Biochemist: The target is the VHS domain of vacuolar protein sorting-associated protein 27 from Mycosarcoma maydis: SEMLPVGSEDIALNLEICDQVRAKQVPAKQAMQVLKRRLSHKNPNVVLLALGLTDICIKNGGDHFLQQVASREFMDNLLSVLRNPAGVNNDVKNKALGLIQNWSQIAQAKPAHMSYITDIYQQLKSDDQFDF

The starting antibody Fv is: VH: QVQLVQSGAEVKKPGSSVKVSCKASGYRFNTYVISWVRQAPGQGLEWMGRIDLLLGTINYAQKFQGRVTITADKSTSTAYMELSSLRSEDTAVYYCAREPLIPGLFNYLLYWGQGTTVTVSS VL: QSVLTQPPSASGTPGQRVTISCSGSSSIMGRYGINWYQQLPGTAPKLLIYDDNKRRRGVPDRFSGSKSGTSASLAISGLQSEDEADYYCAAFDSSLVAWVFGGGIKLTVL

The predicted pose of the binder on its target:
């Protein structure tokens, strides 16, 4: 069954979901889609927690979860959050850019190349979006 | 290398329409924003509208609302701007320009097409 | 709608420093960054400065930008004859999802 996080104070529940993904009790794609939906939340604190949880799951999960985060489905959603025309909370922007850089470096070191996220990182560099 | 190549010059009669193309290469077209800017002879730059291919949204300058249509063909990496009910005042060079991947807290137009001259005369 | 205002012209002599100005409402000027574009005759505009004072890669450091209150400035030091061009300030209005350009300023190098 699928457990959906409720509110920003559900850190323990979010960590349990990461453990279930690592133990293969929840498919990596389903976990990614839950986190993707949380990234679209209006409250920047919810977005910040979802970013942090995604990072924890990458660092504690297998390559299958990293592949889901590196996918067009997840990355295009993250880009659309950062591209909000009304503006982006500065903490969200800074955390997301740092994580894209970190995740791209992790993906480059893997035998199965994950070109979409590394291309995004290179495009951001060429567009001067890390010079802040 | 990022490149925006626009269609050739056009001569049009008042009351007709013109459709200018902007073919992109060297980047992931479907995740970026294309803006359209025109410049009448001896005049300044005038923004017309933009299409955000990731969000699927289109925004027009108020002056052109109702006369301009901006579209794109993702399969050919080509953006289009169509201006209808042409008048002599629409004689201008029309440019396409690309925004950065994340136009977030700051934005700019780094890559520009070469421009398309549209002349409206009777 | 937001408006960016520039004087129509400016001049300087080779080697001197010239400052080109741009002003607007507090909402457009005080919210986010100002761009500066150079346009040589018969060519597309070229980005020089973004986010008020950040130079695009490849732009000489004799070009600098600043913003104070409702006014932004582009300074060109060591003026050269090839700097003779039209200069535009611009801003993106994130609430209207629209670009705003100043009217442009023709810089003449005497």
């Amino acid at each position: 069954s699928e457990m959906l996080p409720v509110g920003s104070e559900d850190i323990a529940l979010n960590l349990e979901i990461c453990d279930q993904v690592r133990a293969k009790q929840v498919p990596a794609k389903q976990a990614m889609q839950v986190l993707k939906r949380r990234l679209s939340h209006k409250n920047p604190n919810v977005v910040l927690l979802a970013l942090g949880l995604t990072d924890i799951c990458i660092k504690n999960g297998g390559d299958h979860f990293l592949q889901q985060v590196a996918s067009r489905e997840f990355m295009d959603n993250l880009l659309s959050v950062l591209r909000n025309p009304a503006g982006v909370n500065n903490d969200v922007k800074n955390k997301a850019l740092g994580l894209i850089q970190n995740w791209s470096q992790i993906a480059q070191a893997k035998p199965a190349h994950m070109s979409y996220i590394t291309d995004i990182y290179q495009q951001l560099k060429s567009d001067d979006q890390f010079d802040f | 290398q990022v490149q925006l190549v626009q269609s050739g010059a056009e001569v049009k009669k008042p009351g007709s329409s013109v459709k200018v193309s902007c073919k992109a290469s060297g980047y992931r077209f479907n995740t970026y924003v294309i803006s359209w800017v025109r410049q009448a002879p001896g005049q300044g730059l005038e923004w017309m509208g933009r299409i955000d291919l990731l969000l699927g949204t289109i925004n027009y300058a108020q002056k052109f609302q109702g006369r301009v249509t901006i579209t794109a063909d993702k399969s050919t990496s080509t953006a289009y701007m169509e201006l209808s009910s042409l008048r002599s005042e629409d004689t201008a060079v029309y440019y396409c320009a690309r925004e950065p991947l994340i136009p977030g807290l700051f934005n700019y137009l780094l890559y520009w097409g070469q421009g398309t001259t549209v002349t409206v005369s009777s | 709608q937001s408006v960016l205002t520039q004087p129509p012209s400016a001049s300087g002599t080779p080697g001197q420093r010239v400052t080109i100005s741009c002003s607007g409402s507090s909402s457009i000027m005080g919210r986010y960054g100002i761009n500066w574009y150079q346009q040589l005759p018969g060519t597309a505009p070229k980005l020089l400065i973004y986010d008020d004072n950040k130079r695009r890669r490849g732009v000489p450091d004799r070009f600098s930008g600043s913003k104070s209150g409702t006014s932004a400035s582009l300074a060109i030091s060591g003026l050269q004859s090839e700097d003779e061009a039209d200069y535009y300030c611009a801003a993106f209005d994130s609430s209207l999802v629209a670009w705003v350009f100043g009217g442009g300023i023709k810089l003449t190098v005497l």

Where do they meet?

Structural biologist: The heavy-chain loops cover target helices bearing Leu79, Leu82 and Leu124, along with neighboring Arg83. Arginines from both chains face the target's Asp127 and Asp128. Binder residues carry H: or L: for the heavy or light chain, target residues have no prefix, and numbering is sequential along each chain. However plausible they seem, these structures and binding effects are computed, not measured.

Biochemist: What does H:F106E do in CDR-H3?

Structural biologist: It is predicted to stabilize the complex. The phenylalanine only grazes Lys93, Asp128 and Gln129, whereas glutamate forms a salt bridge with Lys93. A complementary charge apparently serves better here than an underused aromatic ring. This candidate becomes the parent sequence.

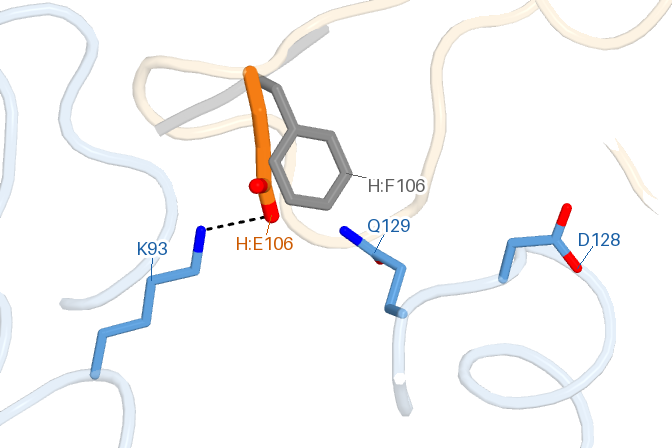
H:F106E beside Lys93, Asp128 and Gln129, with the old side chain gray, the new one orange and target residues blue. Throughout, dashed lines are the polar contacts of just the one model drawn; the discussion ignores those that don't recur across predictions.

Biochemist: And H:L101R+H:I102H, in the same loop?

Structural biologist: That pair is predicted to destabilize the complex greatly. In the parent sequence, both side chains rest against Leu79 and Leu124, and H:Ile102 also reaches Leu82. The candidate cannot be placed reliably, so its contacts are unknown, but charged or polar groups probably suit this hydrophobic patch poorly.

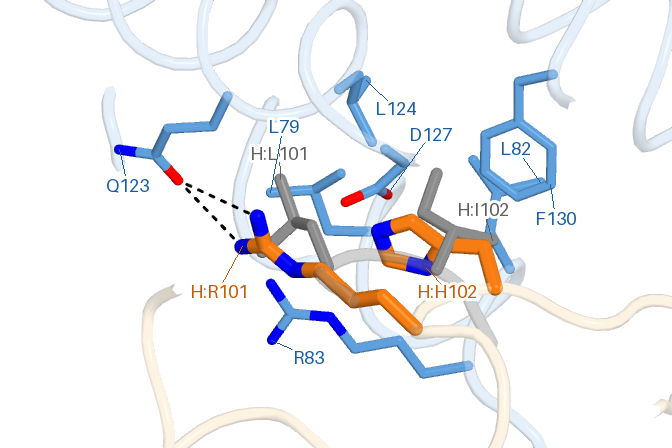
H:L101R+H:I102H, with target residues including Leu79, Leu82 and Leu124.

Biochemist: What about H:L110R+L:S94N, in CDR-H3 and CDR-L3?

Structural biologist: Predicted stability is about the same, so the parent sequence stays. H:Arg110 trades leucine's contact with Asp127 for a salt bridge to Asp128. L:Asn94 keeps serine's hydrogen bond to the Pro85 backbone and also leans against that proline. Contacts come and go elsewhere, perhaps offsetting these additions.

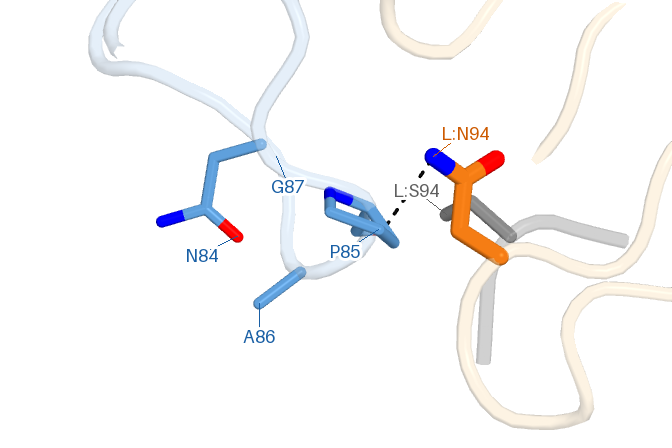
L:S94N beside Asn84, Pro85, Ala86 and Gly87.

Biochemist: How does H:V33T+H:P100A+H:I102L fare?

Structural biologist: It is predicted to destabilize the complex severely. In CDR-H1, H:Thr33 hydrogen-bonds to Arg83 where valine lies against it. H:Ala100 keeps Gln129 but loses Asp127, and H:Leu102 keeps Leu82 and Leu124 but loses Leu79. The salt bridge from H:Arg28 to Asp119 also disappears. A looser fit may be responsible, though no single mutation can be blamed.

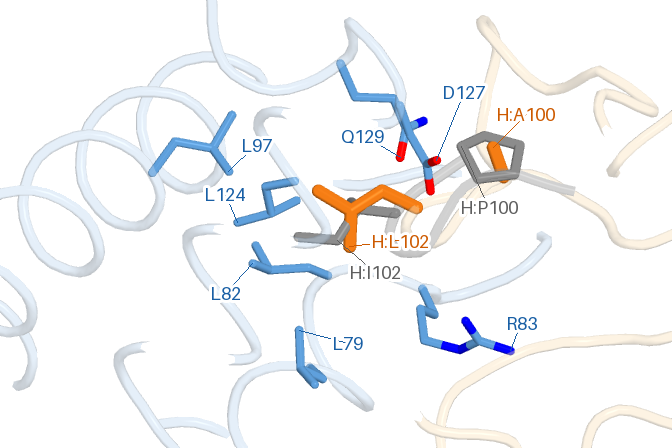
H:P100A+H:I102L, with target residues including Leu79, Leu82, Asp127 and Gln129.

Biochemist: What happens with H:D52W+H:R98N?

Structural biologist: A large destabilization is predicted. In the parent sequence, H:Asp52 of CDR-H2 forms a salt bridge with Arg83, and H:Arg98 of CDR-H3 does so with Asp127. The mutations remove both charges and introduce a bulky ring, which plausibly explains the loss. The resulting placement is too uncertain to interpret.

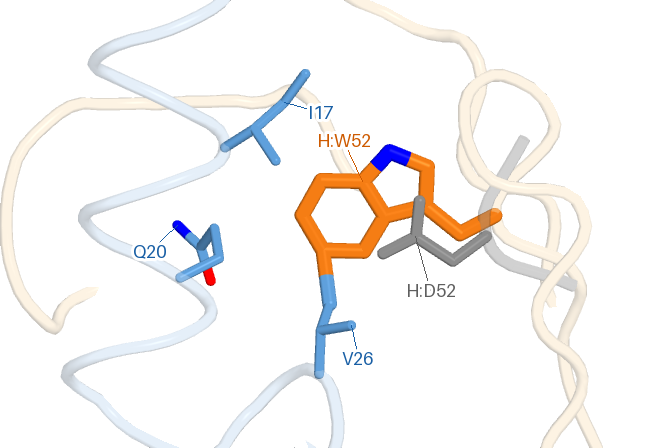
H:D52W with Ile17, Gln20 and Val26, the old binder laid onto the new pose.

Biochemist: And H:P100N+L:R57N?

Structural biologist: Together they are predicted to destabilize the complex. H:Asn100 touches Asp127 and Gln129 as proline does. In CDR-L2, L:Asn57 still hydrogen-bonds to Asp128, but lacks arginine's salt bridge there and its hydrogen bonds to the Lys125 and Ser126 backbones. That lost reach and charge is the likelier cause, although the pair doesn't isolate it.

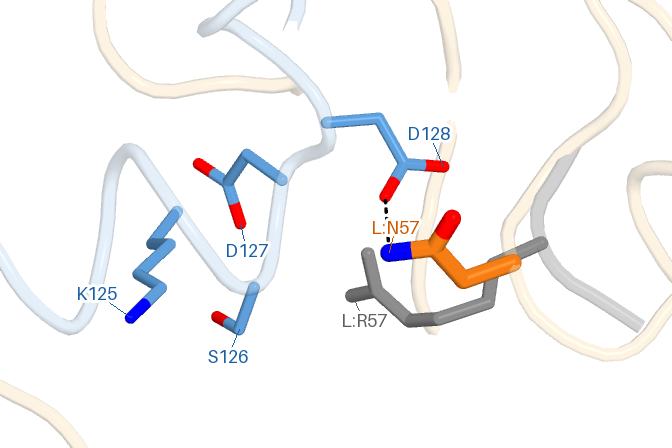
L:R57N beside Lys125, Ser126, Asp127 and Asp128.

Biochemist: What comes of H:R28V+H:L110R?

Structural biologist: The complex is predicted to be about as stable as before, and neither mutation is kept. In CDR-H1, H:Arg28 touches Tyr116 and pairs with Asp119, but sits near the like-charged Arg72. Valine retains only the Gln123 contacts, so lost attraction and relieved repulsion may cancel. H:Arg110 this time exchanges the Asp127 contact for a hydrogen bond to the Ser126 backbone.

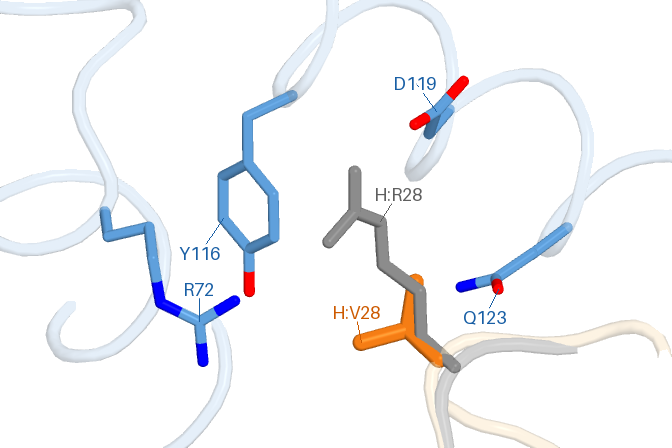
H:R28V beside Arg72, Tyr116, Asp119 and Gln123.

Biochemist: How about H:I102L+H:P103E+L:R56Y?

Structural biologist: This candidate is predicted to destabilize the complex. H:Leu102 again misses Leu79, while H:Glu103 lies against Arg83 as proline does, without forming a salt bridge. In CDR-L2, L:Tyr56 still touches Asp128 but gives up arginine's salt bridge and its hydrogen bond to the Ser126 backbone. Any of these mutations could contribute.

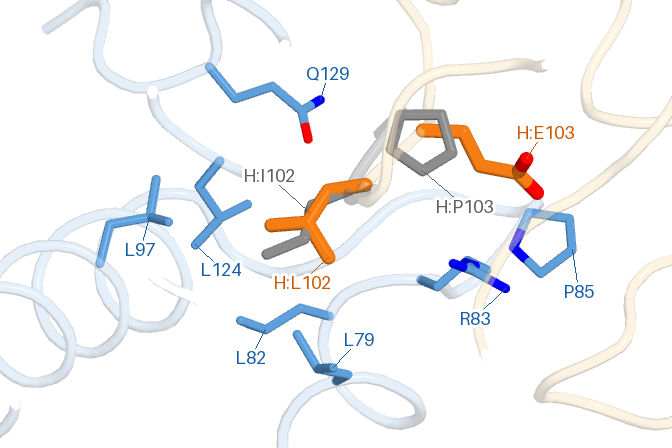
H:I102L+H:P103E, with target residues including Leu79, Leu82, Arg83 and Leu124.

Biochemist: And H:T31I+H:P103V+L:I28F?

Structural biologist: The combination is predicted to stabilize the complex and becomes the parent sequence. Direct contacts don't explain why: H:Ile31 keeps a backbone hydrogen bond to Arg83, H:Val103 replaces proline against that arginine, and neither residue at L:28 steadily touches the target. Nearby, H:Tyr32 gains a hydrogen bond to Gln123 and H:Leu101 reaches Ile120, although H:Ile102 loses Leu79. The loops may settle better overall.

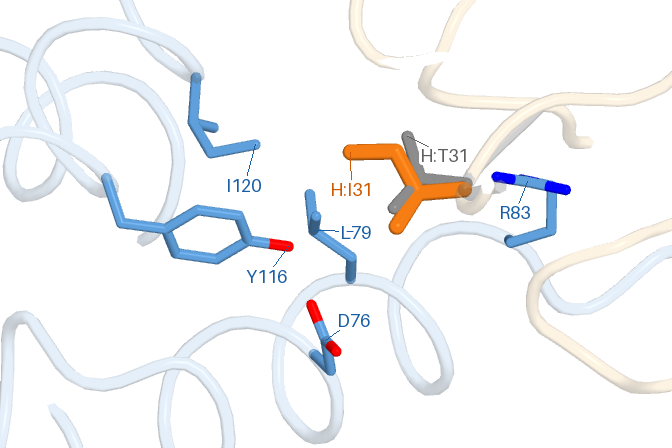
H:T31I, with target residues including Leu79, Arg83, Tyr116 and Ile120.

Biochemist: What does H:I102L+H:L110H+L:R56N do?

Structural biologist: The prediction is a destabilized complex. H:Leu102 reaches Leu79 here but loses the backbone hydrogen bond to Gln129. H:His110 leaves Asp127 to hydrogen-bond with Gln129, and L:Asn56 loses arginine's hold on Ser126 and Asp128. Every candidate so far with H:I102L fares worse, suggesting that isoleucine's shape matters, but that mutation never appears alone.

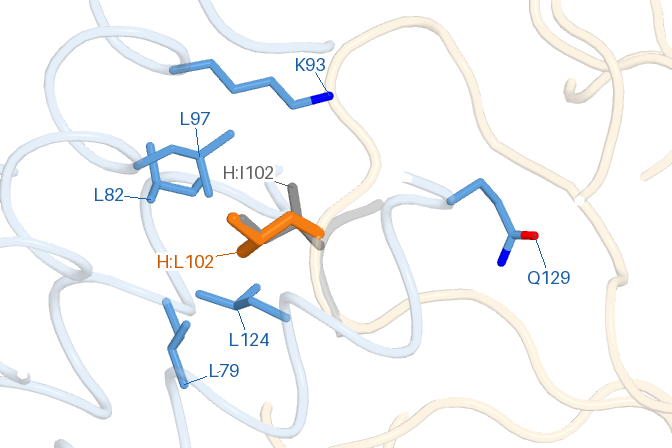
H:I102L, with target residues including Leu79, Leu82, Leu97, Leu124 and Gln129.

Biochemist: What about L:R56K by itself?

Structural biologist: It leaves predicted stability essentially unchanged and isn't carried forward. Lysine keeps the charge but none of arginine's steady contacts with Ser126 and Asp128. Those contacts seem dispensable, or are compensated by a new salt bridge from L:Lys54 to Asp131. Their loss alone therefore may not explain the tyrosine and asparagine candidates.

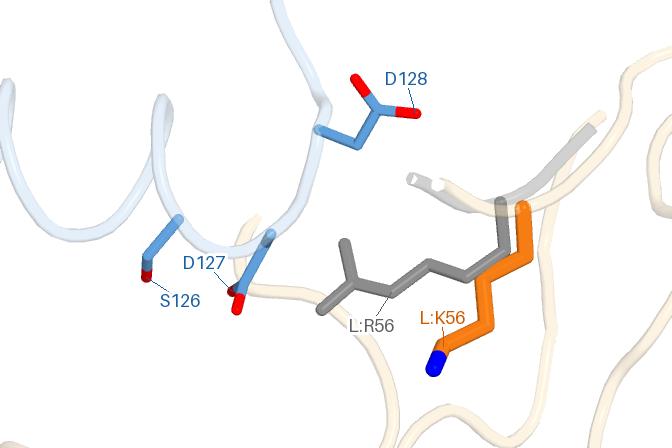
L:R56K beside Ser126, Asp127 and Asp128.

Biochemist: How does H:R28L+H:Y108N fare?

Structural biologist: It is predicted to stabilize the complex slightly, giving a new parent sequence. H:Leu28 rests against Gln123, shedding both the Asp119 salt bridge and the like charge near Arg72. H:Asn108 loses tyrosine's hydrogen bond to the Asp127 backbone and finds no lasting partner. Relieved repulsion may help, but the valine candidate removes it too without a gain, so the explanation is incomplete.

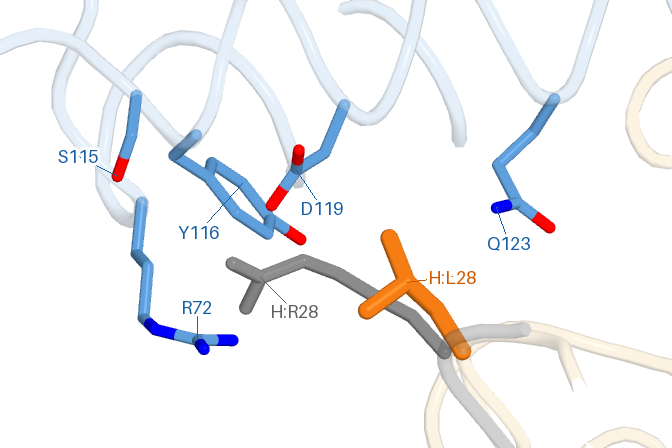
H:R28L, with target residues including Arg72, Tyr116, Asp119 and Gln123.

Biochemist: And H:L105P+H:N108Y?

Structural biologist: A slight stabilization is predicted, and both mutations enter the parent sequence. H:Pro105 nestles against Ala86 and Gly87, which leucine only brushes, and the restored H:Tyr108 regains its bond to the Asp127 backbone. A hydrogen bond also appears between the backbones of H:Val103 and Asn84. Proline may steady the loop, but its effect can't be separated from the tyrosine's return.

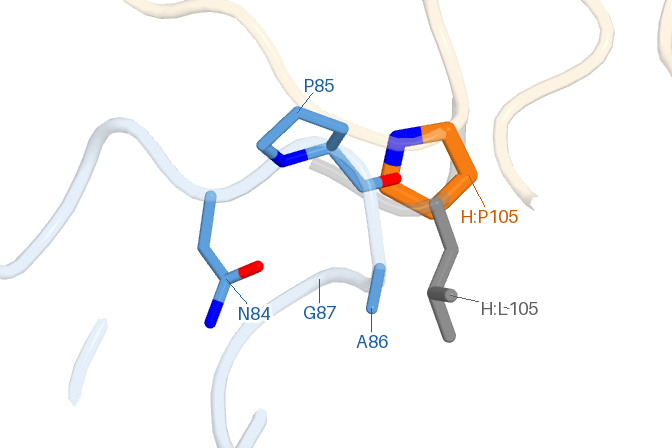
H:L105P beside Asn84, Pro85, Ala86 and Gly87.

Biochemist: What happens with H:P100N+L:S94L?

Structural biologist: The predicted effect is neutral, so the parent sequence stands. H:Asn100 keeps Gln129 but loses Asp127, and L:Leu94 merely skims Pro85, where serine sits snugly. New contacts from L:Lys54 to Asp131 may compensate. This tolerance of H:P100N adds to the suspicion that L:R57N drives the earlier loss.

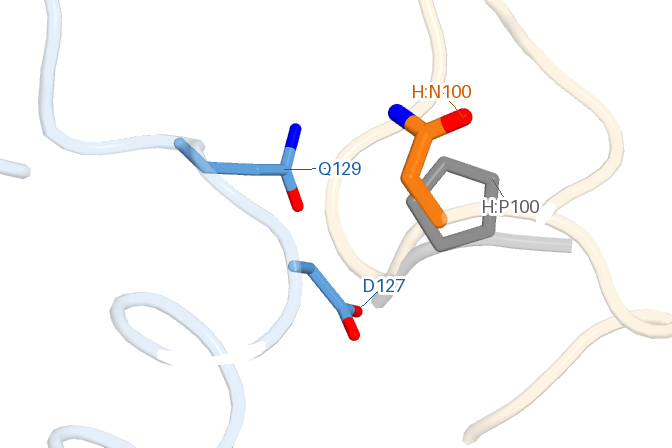
H:P100N beside Asp127 and Gln129.

Biochemist: Which design is best overall?

Structural biologist: The one carrying H:R28L+H:T31I+H:P103V+H:L105P+H:F106E+L:I28F, which together are predicted to stabilize the complex greatly relative to the start. Its interface is modelled with confidence, and its sequence is: VH: QVQLVQSGAEVKKPGSSVKVSCKASGYLFNIYVISWVRQAPGQGLEWMGRIDLLLGTINYAQKFQGRVTITADKSTSTAYMELSSLRSEDTAVYYCAREPLIVGPENYLLYWGQGTTVTVSS VL: QSVLTQPPSASGTPGQRVTISCSGSSSFMGRYGINWYQQLPGTAPKLLIYDDNKRRRGVPDRFSGSKSGTSASLAISGLQSEDEADYYCAAFDSSLVAWVFGGGIKLTVL

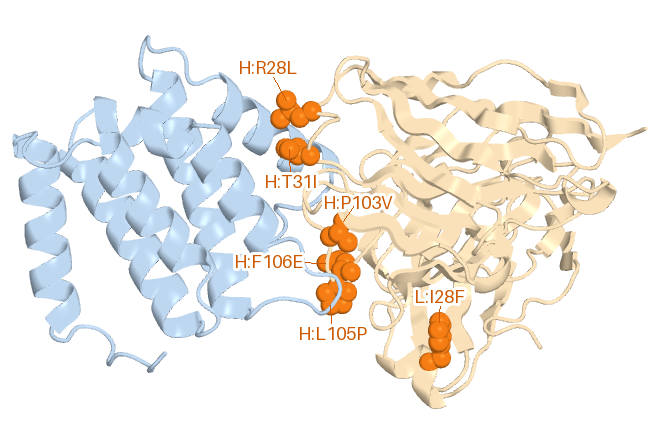
The whole final complex, with the target pale blue, the binder pale orange and side chains that differ from the start as orange spheres.

Biochemist: So what does this target want from a binder?

Structural biologist: The predictions favor a hydrophobic center ringed by complementary charges. H:Leu101 and H:Ile102 cover Leu79, Leu82 and Leu124 while their backbones hydrogen-bond to the target. Around them, the favored designs keep acidic H:Asp52 at Arg83, basic H:Arg98 at Asp127 and L:Arg57 near Asp128. Glutamate at H:106 is the only gain traced to a single mutation, although its Lys93 salt bridge is not among the final model's contacts.

With less certainty about each one's share, the predictions also favor nonpolar side chains at H:28, H:31 and H:103, and proline at H:105 alongside H:Tyr108. H:110 and L:94 appear tolerant, and L:56 accepts lysine. They disfavor putting charged or polar groups in the hydrophobic center, stripping the charges that face Arg83 and Asp127, and even the combinations that swap H:Ile102 for leucine.